Mutating a minibinder against a 4-fold beta flower domain protein

The binder covers a surface made of one face of a helix, the long loop that follows it, and neighbouring strands and turns, with a mix of nonpolar and charged side chains. This surface belongs to a 4-fold beta flower domain-containing protein from a Chitinophagaceae bacterium, and the binder is a 64-residue design with two helices. All structures and binding outcomes here are computed, and none has been checked by experiment.

Target sequence: MYPIINQQQKVIAYFYHHMIIDNSLQQVMGIVLGDIVYGYHNKPVGKLLHGNFRNADGKLLGMIADEHLHLQPSTDEMKHYIVQGWQIVMQVKDHTAMWVKEVSQWHQESITEVLMNHFPIGLALAVD

Starting binder: SISNAELSPDEEEESKRRDRERAPEGSRLLREYKRKWFEAAGNGGSLDELAAITLELLEAIGAL

Predicted structure:
Amino acid sequence: MYPIINQQQKVIAYFYHHMIIDNSLQQVMGIVLGDIVYGYHNKPVGKLLHGNFRNADGKLLGMIADEHLHLQPSTDEMKHYIVQGWQIVMQVKDHTAMWVKEVSQWHQESITEVLMNHFPIGLALAVD
Amino acid sequence: SISNAELSPDEEEESKRRDRERAPEGSRLLREYKRKWFEAAGNGGSLDELAAITLELLEAIGAL
Repeated sequence: MYPIINQQQKVIAYFYHHMIIDNSLQQVMGIVLGDIVYGYHNKPVGKLLHGNFRNADGKLLGMIADEHLHLQPSTDEMKHYIVQGWQIVMQVKDHTAMWVKEVSQWHQESITEVLMNHFPIGLALAVD
Repeated sequence: SISNAELSPDEEEESKRRDRERAPEGSRLLREYKRKWFEAAGNGGSLDELAAITLELLEAIGAL
């Protein structure tokens, strides 16, 4: 796996076989189809360009680090990730063109926050 | 205060055109692999087979 780092060079997620895996290594938060980033919602989140995750405005959300993790998922863990990634694939009806201008600015939210905070979990928790 | 130069208008338009040209093939691959996946699942396909179909799709679109 490759670490994904923020502006402070902290590890915030992992990249493995076109999948974006959470920092606890427990779940797939998103996938990359071509260079377009998808989460569990109906719209593309942004792009992976030249090792950099960017939102629709081209602002940085994270960077893939050059150094590999020593630890790799087991075969069973890998299959579990791939099954989760398929759930996101099922939500993508058509692969679309999305052009993103590369800018030097960092976005306020990281790739992890963008993928998780815009997921309906918050709406489910706001029960009353 | 001036950073590296941005793409020229011509380079930007070429980049946009390349994105538009790849999208139909990506959509075709999505439809093809969804059909394969559902056929395998409907025929009692193992987790191994379903995972292989998924990974193959991710690699195929990534190669466009």

Each mutant is built on and compared with the reference, meaning the best design so far, initially the starting binder. All mutations are in the binder.

1. Is binding gained or reduced with R20Y+S27Q? Neither; predicted binding is about the same, and the reference stays. In the first helix, Tyr20 rests against target Ala97 as arginine did. Gln27 keeps serine's hydrogen bond to the target's His95 backbone and also reaches the Lys93 backbone and Asp94. The binder's N-terminal tail gains contacts, but its Arg31 loses a salt bridge to target Asp94, so gains and losses may cancel.

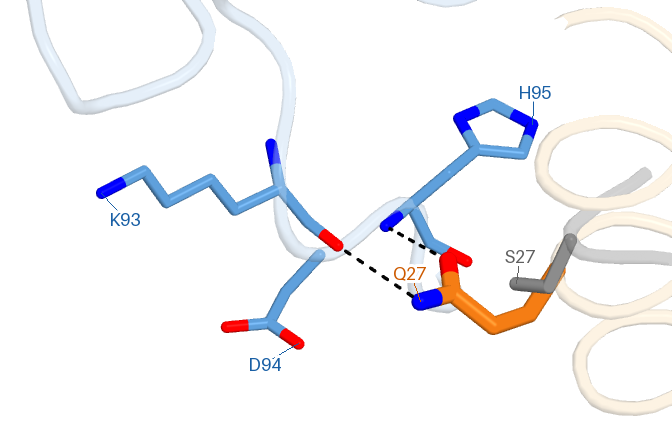
S27Q near target Lys93, Asp94 and His95, with the old side chain gray, the new one orange and target residues blue. Only one of the repeated predictions is pictured each time, with dashes for its possible hydrogen bonds; the text counts only contacts that most of the models share.

2. How would D19F change the interaction with the target? It is predicted to weaken it greatly. Asp19, in the first helix, forms a salt bridge with target Lys47, despite lying near the like-charged Asp35. Phenylalanine gives this up to lie against target Ile36, Thr96, Ala97 and Met98, while binder Arg20 and Ala23 lose touch with Ala97. The ring may cost both a charge pair and the helix's fit against the loop.

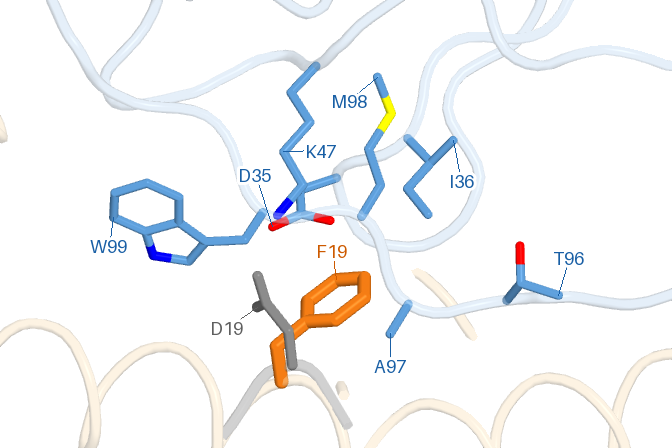
D19F with target Asp35, Ile36, Lys47 and Thr96 through Trp99.

3. Is A23T likely to make the binder stickier toward the target? No, likely less sticky. Ala23 sits against target Thr96 and Ala97. Threonine keeps the Thr96 contact and hydrogen-bonds to the Ala97 backbone, but binder Arg20 leaves Ala97 and contacts shift farther along the first helix. A branched side chain may be too bulky this close to the loop.

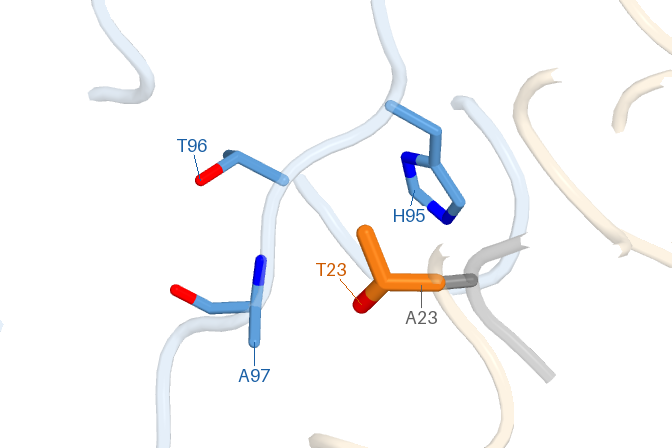
A23T with target His95, Thr96 and Ala97.

4. Is binding gained or reduced with A23R+L58K? Sharply reduced, by prediction. Arg23 adds target His95 to alanine's partners. In the second helix, Lys58 meets target His18 as leucine did, but its neighbours let go: Leu57 of target Val89, and Glu59 of its hydrogen bond to His18. Crowding at 23 or a charge near nonpolar surface at 58 could be responsible.

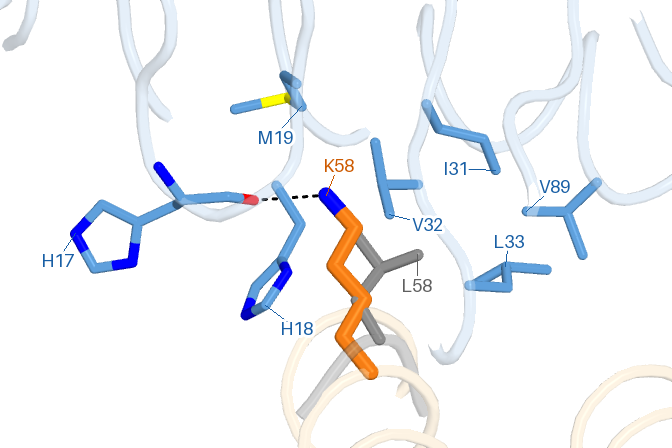
L58K with target His17, His18, Met19, Ile31, Val32, Leu33 and Val89.

5. How would R22F change the interaction with the target? It would weaken it a great deal, according to the prediction. Arg22, in the first helix, forms a salt bridge with target Asp35, though it also lies near the positive Lys47. Phenylalanine finds no lasting partner. Losing the positive charge probably leaves target Asp35 uncompensated beside the binder's Asp19.

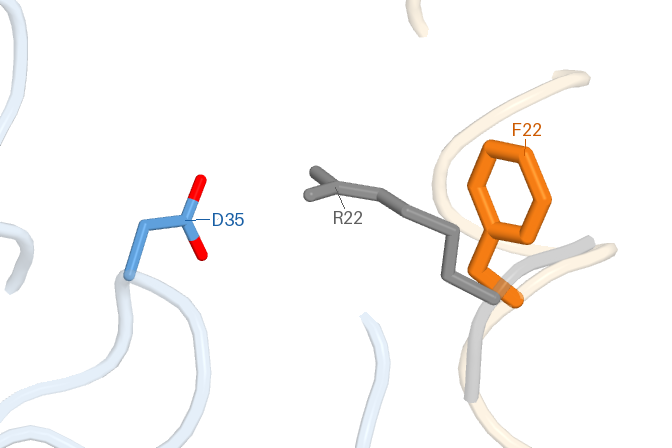
R22F with target Asp35.

6. Is L7H+Y33V likely to make the binder stickier toward the target? No, likely far less sticky. In the tail, Leu7 only grazes target Trp99, and histidine grazes Glu102 instead. In the first helix, Val33 meets target Trp86 more fully than tyrosine did, while binder Lys34 loses that contact. These modest shifts do not explain so large a drop.

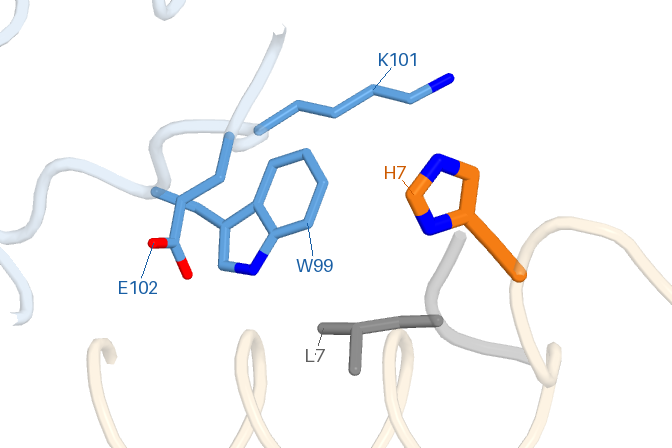
L7H with target Trp99, Lys101 and Glu102.

7. Is binding gained or reduced with K16L+E59T? Predicted binding is greatly reduced. Lys16 lies against target Trp99, which leucine hardly reaches, and binder Ser15 loses its hydrogen bond to the same residue. In the second helix, threonine cannot keep Glu59's hydrogen bond to target His18. Both replacements are shorter, so lost reach at either site may matter.

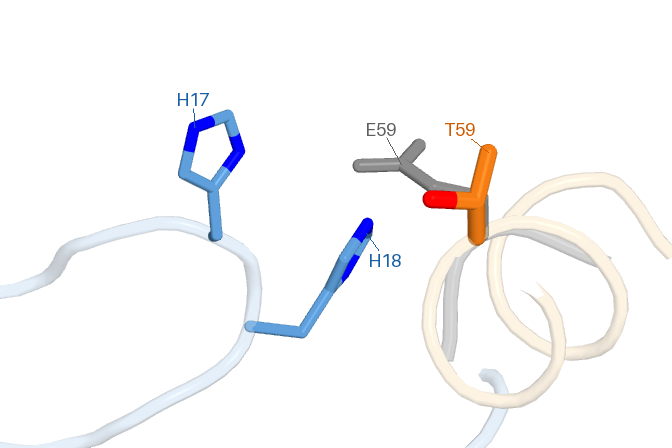
E59T with target His17 and His18.

8. How would K16M change the interaction with the target? It is expected to weaken it. Methionine keeps lysine's contact with target Trp99, yet binder Ser15 again loses its hydrogen bond, and Ala23 slips off target Ala97. Both nonpolar replacements tried at 16 appear in weaker mutants, suggesting that lysine's charge helps, perhaps through attraction to the aromatic ring.

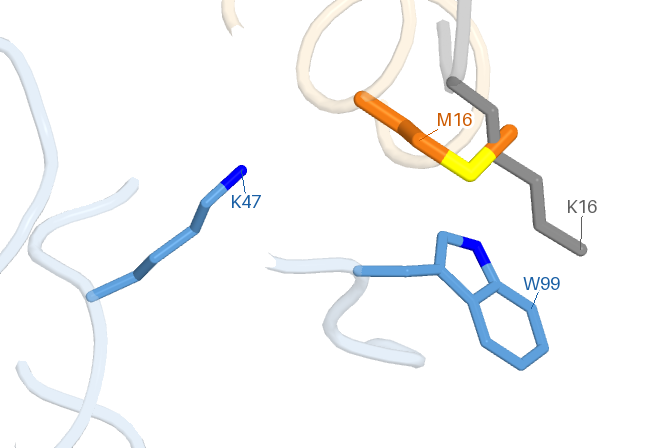
K16M with target Lys47 and Trp99.

9. Is G26Y+Y33F likely to make the binder stickier toward the target? No, likely less sticky. Gly26, in the first helix, only skims target His95, whereas tyrosine presses against both His95 and Gly34. Phe33 stays as marginal to target Trp86 as tyrosine was. Binder Leu30 loses His95 and Leu47 loses target Lys79, so the added ring may displace existing contacts, though the lost hydroxyl at 33 could also count.

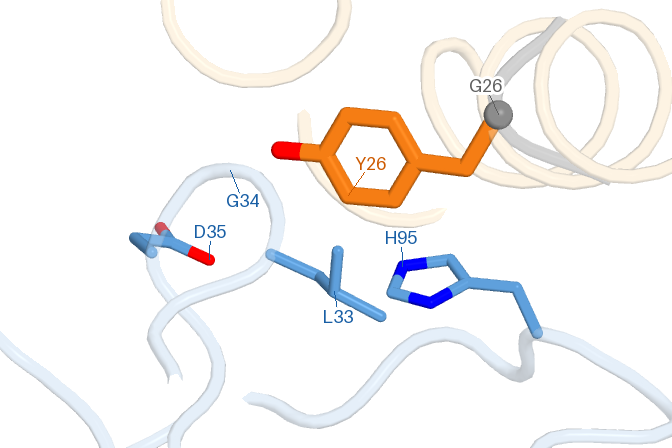
G26Y with target Leu33, Gly34, Asp35 and His95.

10. Is binding gained or reduced with G26V+L57W? Heavily reduced in the prediction. Val26 contacts target His95, and again binder Leu30 loses it. Tryptophan gives up Leu57's contact with target Val89 without finding another, and binder Arg31 loses its salt bridge to target Asp94. Either larger side chain may disturb how the helices sit.

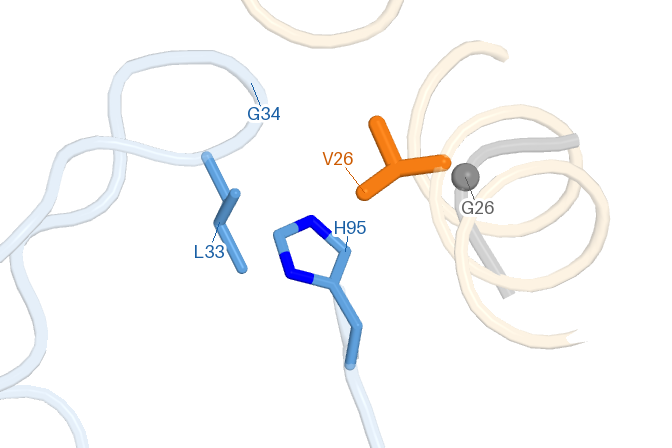
G26V with target Leu33, Gly34 and His95.

11. How would E6D change the interaction with the target? It is predicted to strengthen it, and this mutant becomes the reference. Glu6, in the tail, brushes target Lys101, while aspartate has no persistent contact. Nearby, binder Ser3 now hydrogen-bonds to target Glu102, and Asn4 meets Trp99 and hydrogen-bonds to the Val100 backbone. The shorter side chain may help the tail settle, although similar tail contacts brought no net gain in the first mutant.

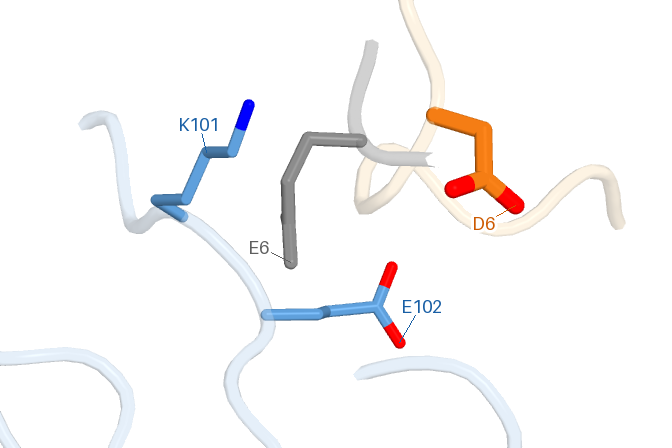
E6D with target Lys101 and Glu102.

12. Is I61V likely to make the binder stickier toward the target? No, likely about unchanged, so the E6D reference stays. Near the end of the second helix, valine keeps isoleucine's contact with target Leu33 and adds His95. Either branched nonpolar side chain seems to suit this spot.

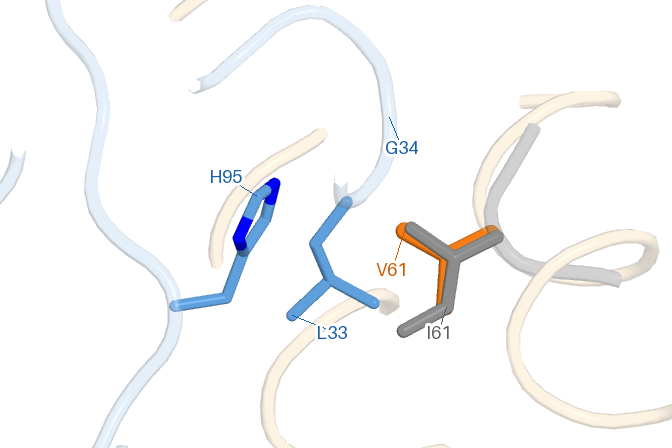
I61V with target Leu33, Gly34 and His95.

13. Is binding gained or reduced with L58Q? Reduced, as modelled. Glutamine still meets target His18, but binder Leu30 shifts from target His95 to Val92, and binder Lys34 loses a hydrogen bond to the target's Val89 backbone. Together with the earlier lysine mutant, this suggests that polar groups are poorly suited to the largely nonpolar surroundings of position 58.

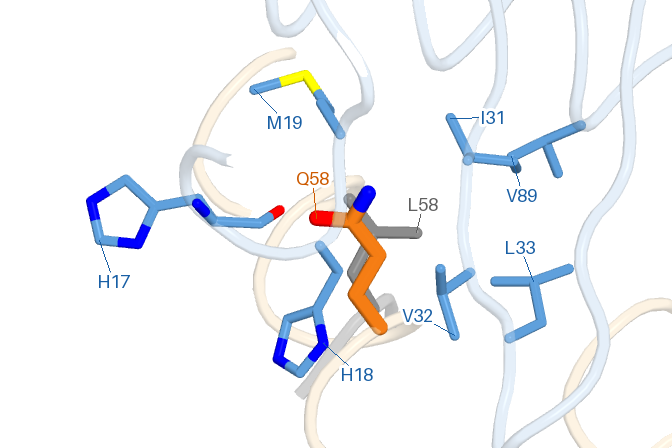
L58Q with target His17, His18, Met19, Ile31, Val32, Leu33 and Val89.

14. How would L58F+G62A change the interaction with the target? It is expected to strengthen it, and both mutations join E6D in the reference. Where leucine met only target His18, Phe58 also reaches Met19, Ile31, Leu33 and Val89. Ala62, like glycine, only skims target His18 and Gly34. The ring filling a hydrophobic pocket is the likeliest explanation, but alanine may also steady the helix end, and neither mutation is tested alone.

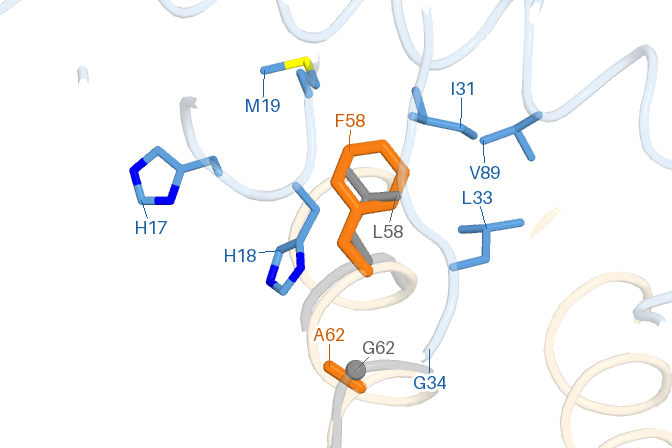
L58F+G62A with target His17, His18, Met19, Ile31, Leu33, Gly34 and Val89.

15. Is S15A likely to make the binder stickier toward the target? No, likely much the same, and the reference is kept. Alanine loses serine's hydrogen bond to target Trp99 but still lies against the ring. That bond appears dispensable here, so its loss alone may not explain the weaker mutants at position 16.

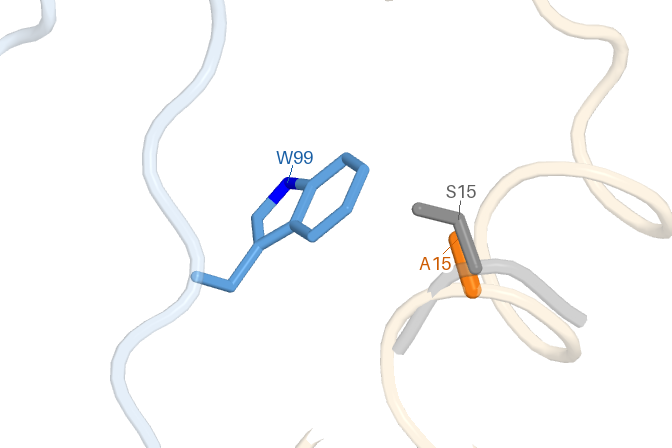
S15A with target Trp99.

16. Is binding gained or reduced with L57R? Predicted binding is severely reduced. Arginine abandons leucine's contact with target Val89 and makes no stable replacement. Along the second helix, Leu55 loses target Ile82 and Glu59 loses its hydrogen bond to target His18. As with tryptophan, a larger side chain seems unable to take leucine's place.

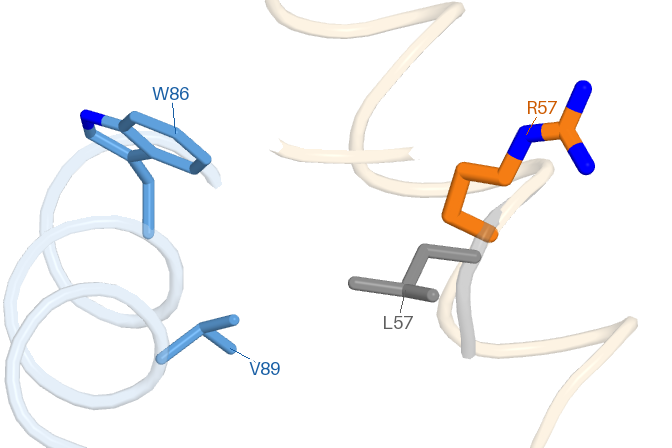
L57R with target Trp86 and Val89.

17. How would S15A+I61V change the interaction with the target? It likely wouldn't change it much, and the reference stays. Ala15 keeps contact with target Trp99 without the hydrogen bond, and Val61 meets target Leu33 and His95 just as isoleucine does in this reference. The two mutations appear as well tolerated together as apart.

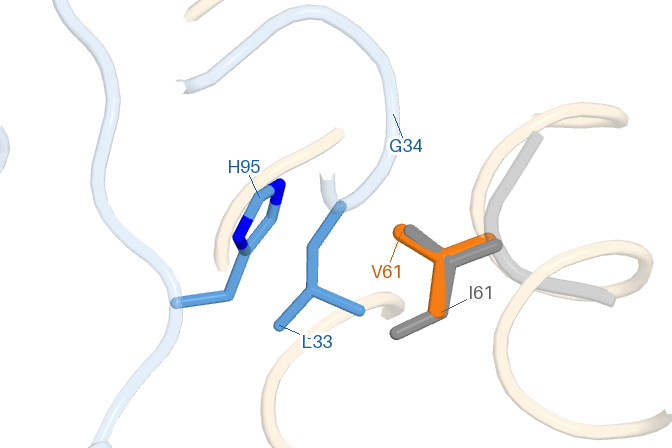
I61V with target Leu33, Gly34 and His95.

The best design overall is E6D+L58F+G62A. It is predicted to bind better than the starting binder, and its interface is modelled with confidence.

Final binder: SISNADLSPDEEEESKRRDRERAPEGSRLLREYKRKWFEAAGNGGSLDELAAITLELFEAIAAL

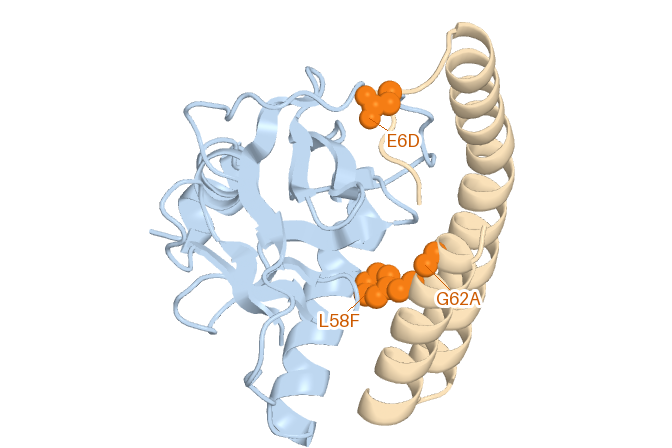
The final complex, with the target pale blue, the binder pale orange and side chains that differ from the start as orange spheres.

What does this target want from a binder? The predictions favor a nonpolar core on the second helix: phenylalanine at 58, tested alongside Ala62, for the pocket of target His18, Met19, Ile31, Leu33 and Val89; leucine at 57 against Val89; and isoleucine or valine at 61 against Leu33. Binder Lys34, Trp37, Phe38, Leu47, Ala51, Thr54 and Leu55 cover the target's helix, though none is mutated here.

Along the first helix, the predictions favor keeping Asp19 opposite target Lys47, Lys16 against Trp99, and Arg22, although its starting salt bridge to Asp35 is not evident in the final model. Small residues appear to suit 23 and 26, and either serine or alanine serves at 15. In the tail, aspartate is preferred to glutamate at 6, seemingly by an indirect effect.

The changes they disfavor are nonpolar replacements for the charges at 16, 19 and 22, added bulk at 23 or 57 and possibly 26, and polar side chains at 58. Extra contacts alone are a poor guide, since several mutants gain them at the mutated position and still lose predicted binding.